A binder for this site on an Arabidopsis NYN domain-containing protein has to cover nonpolar side chains while satisfying the charged ones between them. The surface is largely helical, with methionine, valine and leucine lying among acids and bases. The structures and binding effects described here all come from modeling, and none has been tested experimentally.

Target sequence: MGEAITALLWDLEDFPIPNGRCLCSFVENIKSALRDAGYLSDSVTIYVYSDTKNESPPAFWHEFIHAGILVRHVGDNHSRVMSMIEDIVLFGRVNRDDYGSGTGTPKHLIVVSKSIPEDPLLVRALEAMKGKGYNILLAQHDEHDDYDVALAIASDVWVWETLFDGGEPLGPYVTDTDSEE

Starting antibody Fv: VH: QVQLVQSGAEVKKPGASVKVSCKASGYDFTSAYIHWVRQAPGQGLEWMGTILNEYGLTNYAQKFQGRVSMTRDTSTSTVYMELSSLRYEDTAVYYCARQKLRSSDDSSSTSRVYLDYWGQGTLVTVSS VL: QSVLTQPASVSGSPGQSITISCTGTSSDVGRLDYVSWYQQHPGKAPKLMIYEVSKRPSGVSSRFSGSKSGNTASLTISGLQAEDEADYYCFSPSKYNNYVFGGGTKLTVL

In silico complex, binder last:
Amino acid sequence: MGEAITALLWDLEDFPIPNGRCLCSFVENIKSALRDAGYLSDSVTIYVYSDTKNESPPAFWHEFIHAGILVRHVGDNHSRVMSMIEDIVLFGRVNRDDYGSGTGTPKHLIVVSKSIPEDPLLVRALEAMKGKGYNILLAQHDEHDDYDVALAIASDVWVWETLFDGGEPLGPYVTDTDSEE
Amino acid sequence: QVQLVQSGAEVKKPGASVKVSCKASGYDFTSAYIHWVRQAPGQGLEWMGTILNEYGLTNYAQKFQGRVSMTRDTSTSTVYMELSSLRYEDTAVYYCARQKLRSSDDSSSTSRVYLDYWGQGTLVTVSS
Amino acid sequence: QSVLTQPASVSGSPGQSITISCTGTSSDVGRLDYVSWYQQHPGKAPKLMIYEVSKRPSGVSSRFSGSKSGNTASLTISGLQAEDEADYYCFSPSKYNNYVFGGGTKLTVL
Repeated sequence: MGEAITALLWDLEDFPIPNGRCLCSFVENIKSALRDAGYLSDSVTIYVYSDTKNESPPAFWHEFIHAGILVRHVGDNHSRVMSMIEDIVLFGRVNRDDYGSGTGTPKHLIVVSKSIPEDPLLVRALEAMKGKGYNILLAQHDEHDDYDVALAIASDVWVWETLFDGGEPLGPYVTDTDSEE
Repeated sequence: QVQLVQSGAEVKKPGASVKVSCKASGYDFTSAYIHWVRQAPGQGLEWMGTILNEYGLTNYAQKFQGRVSMTRDTSTSTVYMELSSLRYEDTAVYYCARQKLRSSDDSSSTSRVYLDYWGQGTLVTVSS
Repeated sequence: QSVLTQPASVSGSPGQSITISCTGTSSDVGRLDYVSWYQQHPGKAPKLMIYEVSKRPSGVSSRFSGSKSGNTASLTISGLQAEDEADYYCFSPSKYNNYVFGGGTKLTVL
């Protein structure tokens, strides 16, 4: 249905649910944050990565399932990052523009992970998707988390708590201020 | 059926480069990684690097960083490994091997980290 | 430098069971949750025998089994046969999307 699509790839171990929040408005908050920043999106596919392989706490995950969130239960940071890279690649394949279907349909990737500065393959995957016309959108823990790699590939960056609440990205917007080079 | 067919044996001089090809058939070329693995005479298997075919994303073993280049041509379903600045110790059989990309509808499984099909190997001999 | 240690050789008589170990010597290979095992006869390409620690691909004899305890993965071959004489390698992902083979184990059937 959506003309514009988004994948949100969320490392739950790096970025837990902010204190005092629930998932009740999460999807609508993400859509609102995107819209207010100029990124139209009719659908958001959400992937969550957690170190809960072989754990079965169904009550905790009920809220995620109800929200339609895809949870990857893995074992460690390596497995979370590898699963994230594969989900990015597969999302890109499934949503590839066909000839005659509408080139330039808005496509966004929101990546919520501390591994971006540390994992070159994740960075290369995001660069490849950017080359395919995706807007790369990132989250960080606070305004003081300033990674040069994140700024180089991202169209916009949020503080995670603000994005979770549907708020505005950190200023300035990447495309408006990238001309320093 | 799945096949990986490699180019033929090569003899090179020290300092030259070699480019080995690996042609895939019998599966969706873009649904896999190709790994390159070499084996010097009488020695064990040594991982050199991998390429994810859909996007040409590469990751190389540190030992080969700066000397190895892996590329692909999706129109011919072929992966290439180029090793430059050859030395005598680069004499080896070079294998390509497939790792399947995780299926998009396989939400319960993890990455398929294993090499299920192998090419026949390409002997590269470095001699003066 | 291999971070997966295998014995250089093992031997057994026909009909016996043998076990080949693969021990992680660095945190880079973690808990070996994704170990696979390869059989290689002289002059031939390696063949996948076990993946994801203990799973067997179609066409591999049930005489081959895999297990893991702590940082050590094991390949067990029961009912040893002459054609099992080969080199055996373990393989694991490691840090930063790298991969590593063990040093290999030569199995001799006496």

Binder residues carry H: for the heavy chain or L: for the light chain, and target residues have no prefix, so H78 is a target histidine. Numbering runs sequentially along each chain. Each step is compared with the current lead, initially the starting design.

The first step is H:Y55K/H:S104G, and predicted binding is far weaker. In CDR-H2, H:Y55 lies across V89, A128, M129 and K132, while H:S104 in CDR-H3 touches L90. The variant cannot be placed reliably. Lysine probably covers that patch poorly and adds positive charge near K132, though glycine may also loosen CDR-H3.

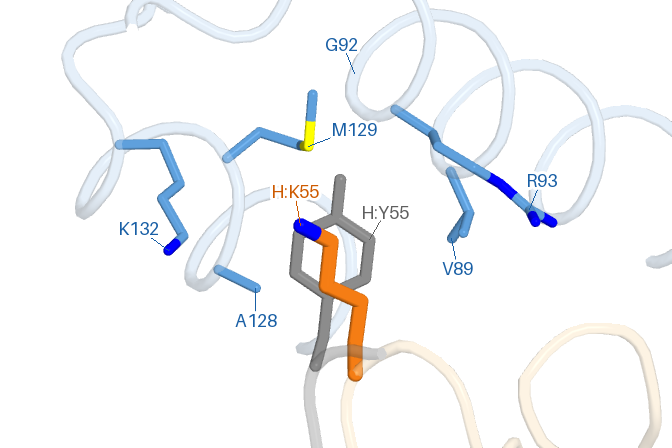
H:Y55K with V89, A128, M129 and K132; in close-ups, old side chains are gray, new ones orange and target residues blue. In every panel, a dashed line is a polar contact in that particular model; the text counts only contacts that most of the models share.

With H:D28S/H:S111N, computed binding goes down. CDR-H1 loses the faint contact of H:D28 with R93, along with the hydrogen bond from H:S31. In CDR-H3, H:N111 keeps M82 and reaches S79, but bonds to S83 where serine bonded to E86. Either set of changes could be responsible.

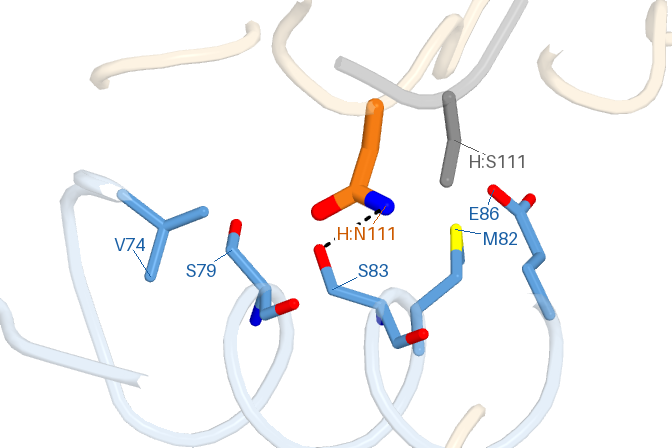
H:S111N with S79, M82, S83 and E86.

H:Q99R/L:P93L is expected to enhance affinity and becomes the current lead. The CDR-H3 glutamine only grazes E86, whereas arginine forms a salt bridge with it. In CDR-L3, leucine retains proline's contact with H78 and extends to M82. Nearby contacts also shift, with H:N59 now meeting L121. Both mutations suit their surroundings, and their contributions cannot be separated.

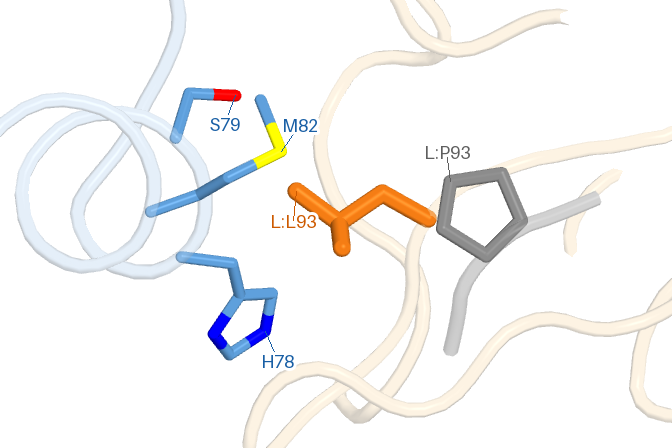
L:P93L with H78, S79 and M82.

H:R102Y/L:K95Y ranks far lower. In the lead, H:R102 of CDR-H3 forms salt bridges with E86 and D87, and L:K95 of CDR-L3 rests against H78. Modeling finds no dependable arrangement for the variant. Removing a positive charge from the acidic pair is a plausible cause, although the second tyrosine may contribute.

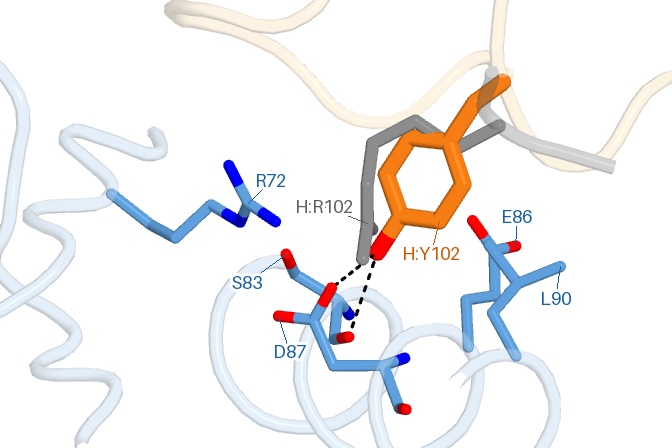
H:R102Y with R72, S83, E86, D87 and L90.

H:D28Q/H:L101R is predicted to be severely damaging. H:D28 makes a salt bridge with R93 in this lead, and H:L101 of CDR-H3 sits against E86, V89 and L90. The variant's position is uncertain, but giving up an acid and placing a base on a largely nonpolar spot near R93 could both hurt.

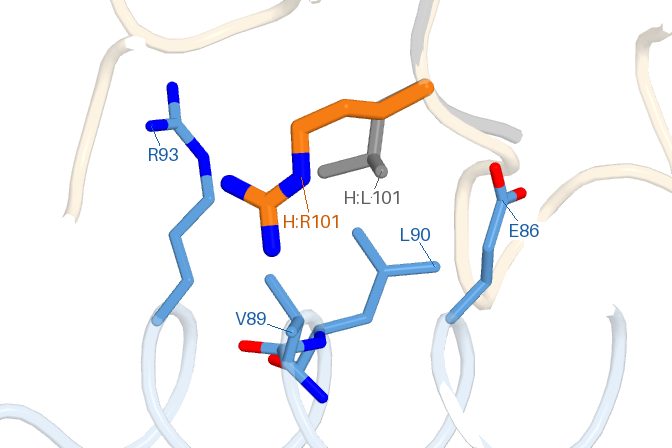
H:L101R, overlaid on the earlier design's pose, with E86, V89, L90 and R93.

For L:S94A/L:N97S in CDR-L3, predicted binding is stronger, and the pair is carried forward. Position 94 just brushes H78 before and after. L:S97 gives up asparagine's contact with M82, keeps L121, and hydrogen-bonds to D119 through both backbone and side chain. The smaller polar residue may fit this target loop better, though the alanine could share the credit.

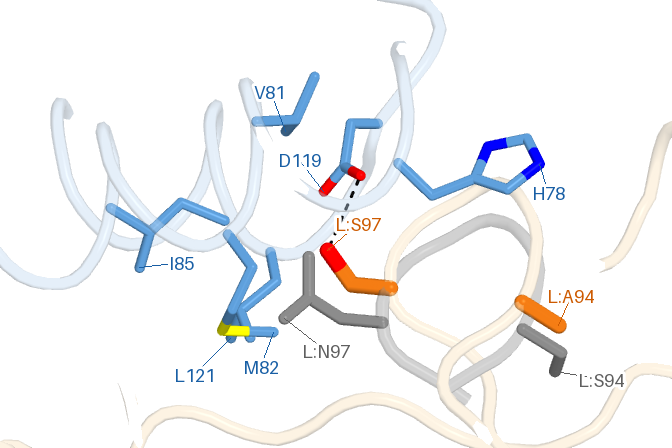
L:S94A/L:N97S with H78, M82, D119 and L121.

H:S111D/L:S97T leaves computed binding about the same, so the lead stands. H:D111 keeps M82 and gains a hydrogen bond to S83, but brings negative charge near E86. L:T97 trades the D119 bonds for contact with M82, while H:R102 picks up bonds to S83. Gains and losses may cancel.

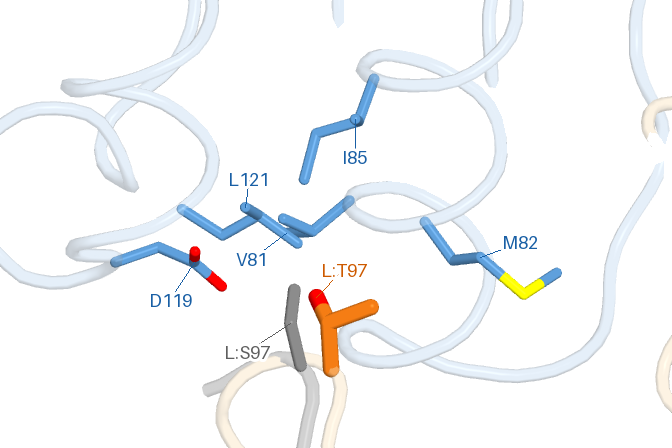
L:S97T with M82, D119 and L121.

H:S103N/H:S108R is predicted to be tolerated, without benefit, and is not kept. These CDR-H3 serines only skim L90 and R72, respectively, and neither replacement settles against the target. Both positions appear peripheral.

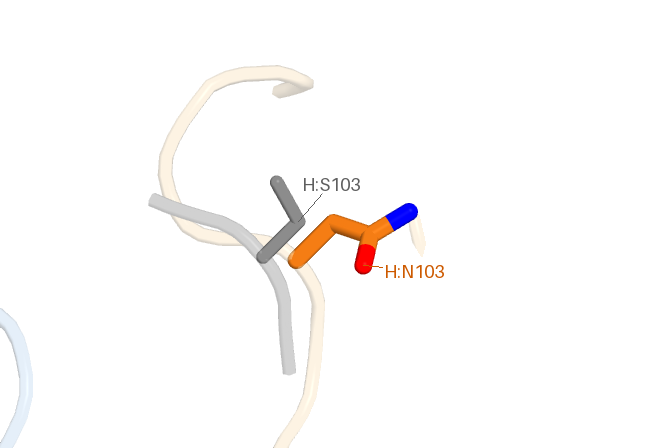
H:S103N, with no target residue near enough to draw.

L:S27A/L:Y96L ranks about level with the lead and is set aside. Position 27 in CDR-L1 still bonds to H78 through its backbone. In CDR-L3, L:L96 keeps tyrosine's contact with E118 and adds P120, while L:Y99 meets M82. The added contact brings no evident gain.

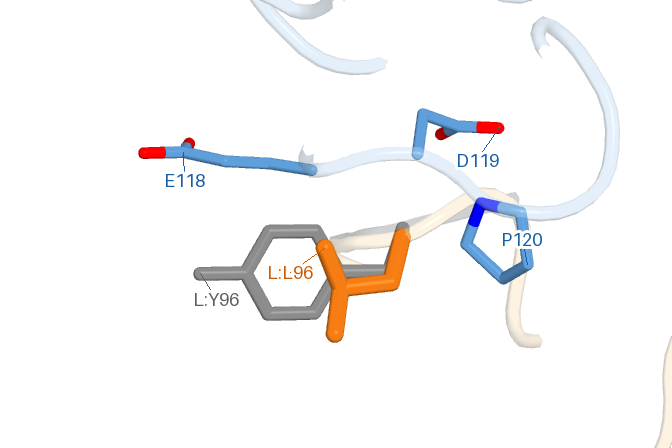
L:Y96L with E118, D119 and P120.

Under H:Y33R/L:G30R, computed binding goes down sharply. H:Y33 in CDR-H1 hydrogen-bonds to E86 in the lead, and L:G30 in CDR-L1 lies just within reach of D76 and H78. No trustworthy complex emerges for the variant. Nearby acids do not guarantee a home for arginine: the tyrosine's shape or the glycine's compactness may matter more.

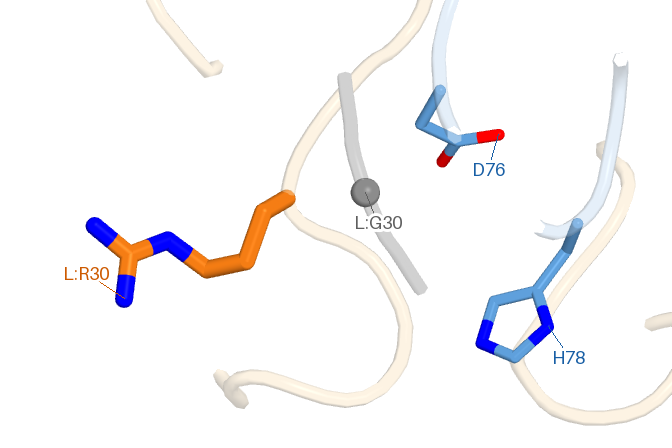
L:G30R with D76 and H78.

H:R99K/L:S97P is expected to reduce affinity greatly. The original residues bond to E86 and D119, respectively, and the variant has no well-defined placement. Lysine keeps the charge but may miss arginine's reach and geometry. Proline lacks a backbone NH and constrains CDR-L3, which may matter more than losing the D119 bonds, since threonine loses them in a tolerated pair.

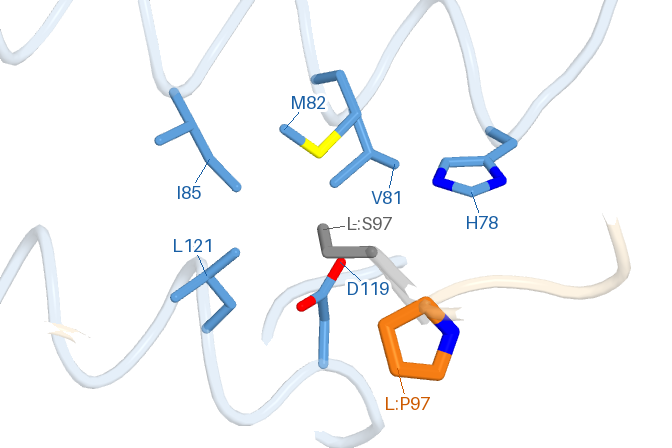
L:S97P with M82, D119 and L121.

Predicted binding is much weaker for H:L57F/H:T58L in CDR-H2. Phenylalanine retains leucine's contacts with R124 and A125 and adds L121, while the backbone bond from position 58 to R124 survives. The contacts do not explain the drop; crowding or loop strain is only a possibility.

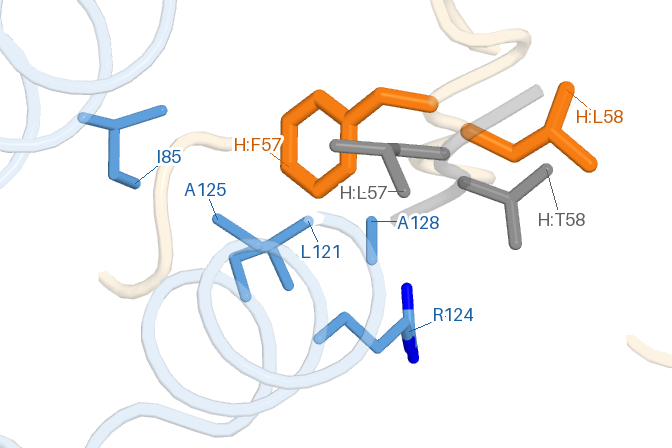
H:L57F/H:T58L with L121, R124 and A125.

L:S27A on its own makes no appreciable difference to computed binding, and the lead is unchanged. The hydrogen bond to H78 persists because it uses the binder's backbone, so the serine hydroxyl appears dispensable.

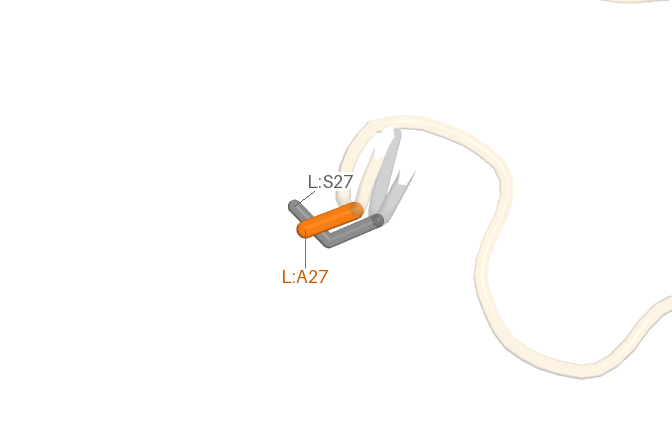
L:S27A, with no target residue close enough to be shown.

H:T58E/H:R102L ranks lower. H:E58 preserves the backbone bond to R124. H:L102 keeps its backbone bond to E86 and removes the like-charge approach to R72, but loses the D87 salt bridge and the L90 contact. New CDR-L1 interactions, including a bridge from L:R31 to D51, do not rescue it. Together with the tyrosine variant, this suggests that position 102 prefers arginine, though neither mutation is tested alone.

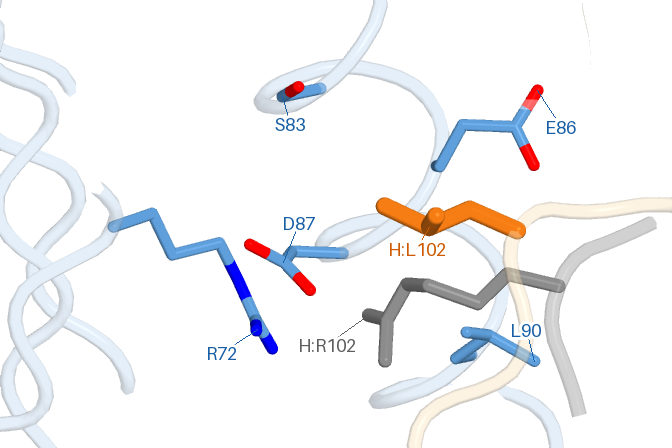
H:R102L with R72, E86, D87 and L90.

With H:S31K/L:D33Y, expected affinity holds steady, and the pair is not adopted. In CDR-L1, aspartate scarcely reaches G75, whereas tyrosine lies against V74, G75 and S79 and bonds to the H73 backbone. In CDR-H1, lysine turns a marginal contact with R93 into a close meeting of like charges, and H:T30 loses its bond to that arginine. A useful tyrosine could be masked by the lysine.

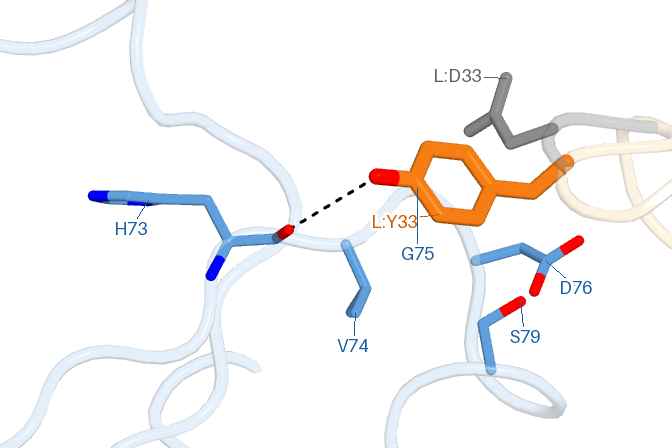
L:D33Y with H73, V74, G75 and S79.

H:V113F is predicted to be advantageous and becomes the current lead. The CDR-H3 valine touches M82, while phenylalanine spans both M82 and S79. Around it, L:L93 also reaches S79, L:Y34 bonds to the G75 backbone, and L:R31 pairs with D51. This mutation stands alone, so the gain belongs to it, probably through fuller coverage of the helix.

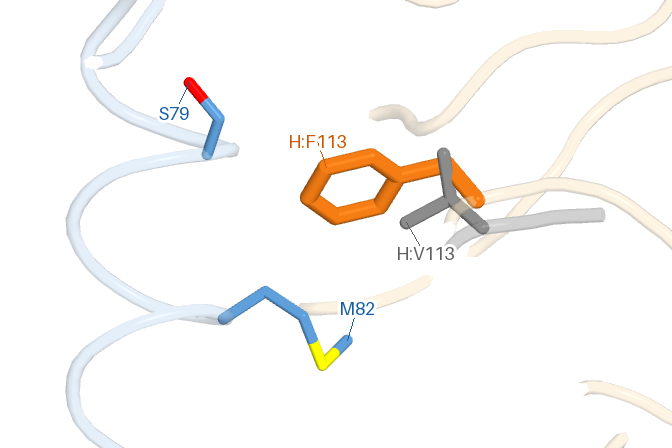
H:V113F with S79 and M82.

After H:S31N, predicted binding is essentially unchanged, and the lead stays. Asparagine makes a hydrogen bond to R93 where serine has only a glancing contact. An extra bond to an arginine already engaged by H:T30 and H:E54 may be worth little.

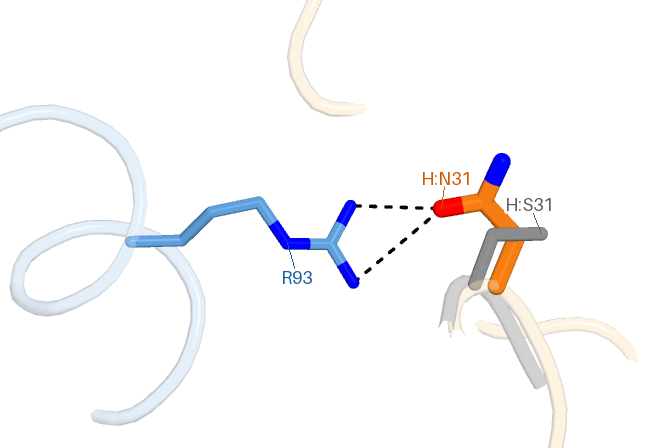
H:S31N with R93.

The best design overall carries H:Q99R/H:V113F/L:P93L/L:S94A/L:N97S. It ranks far higher than the start, and its interface is modeled with confidence.

Final design: VH: QVQLVQSGAEVKKPGASVKVSCKASGYDFTSAYIHWVRQAPGQGLEWMGTILNEYGLTNYAQKFQGRVSMTRDTSTSTVYMELSSLRYEDTAVYYCARRKLRSSDDSSSTSRFYLDYWGQGTLVTVSS VL: QSVLTQPASVSGSPGQSITISCTGTSSDVGRLDYVSWYQQHPGKAPKLMIYEVSKRPSGVSSRFSGSKSGNTASLTISGLQAEDEADYYCFSLAKYSNYVFGGGTKLTVL

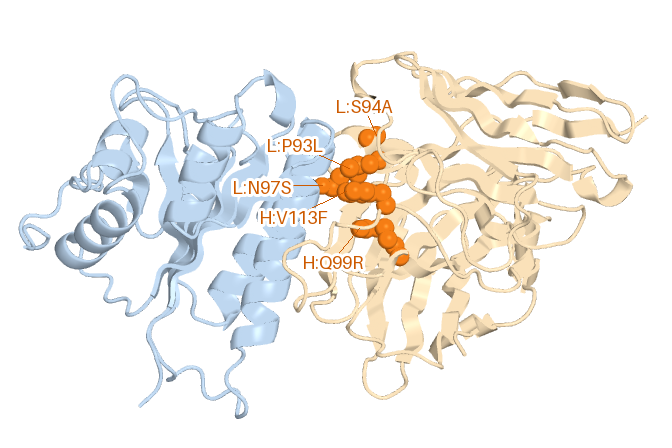
The final complex, with the target pale blue, the binder pale orange and side chains that differ from the start as orange spheres.

For this target, the predictions favor a binder that treats successive patches of the main helix differently. H78, S79 and M82 want substantial nonpolar coverage, best supported for phenylalanine at H:113, with leucine at L:93 alongside. E86 and D87 favor arginines at H:99 and H:102, accompanied by hydrogen bonds to E86 from H:Y33 and H:S111. V89 and L90 appear to suit hydrophobic or aromatic partners such as H:L52, H:Y55 and H:L101. At the edges, the models keep an acid at H:54 for R93 and R96, leucine at H:57 against R124 and A125, and a small polar residue at L:97 beside D119.

The predictions argue against charges on the nonpolar patches, neutral replacements for H:R102, lysine at H:99, proline at L:97, added bulk at H:57 and H:58, and arginine at H:33 or L:30. All of these warnings come from paired mutations, so the individual blame is uncertain. The substitutions tried at H:31, H:103, H:108, L:27 and L:96 offer little predicted return.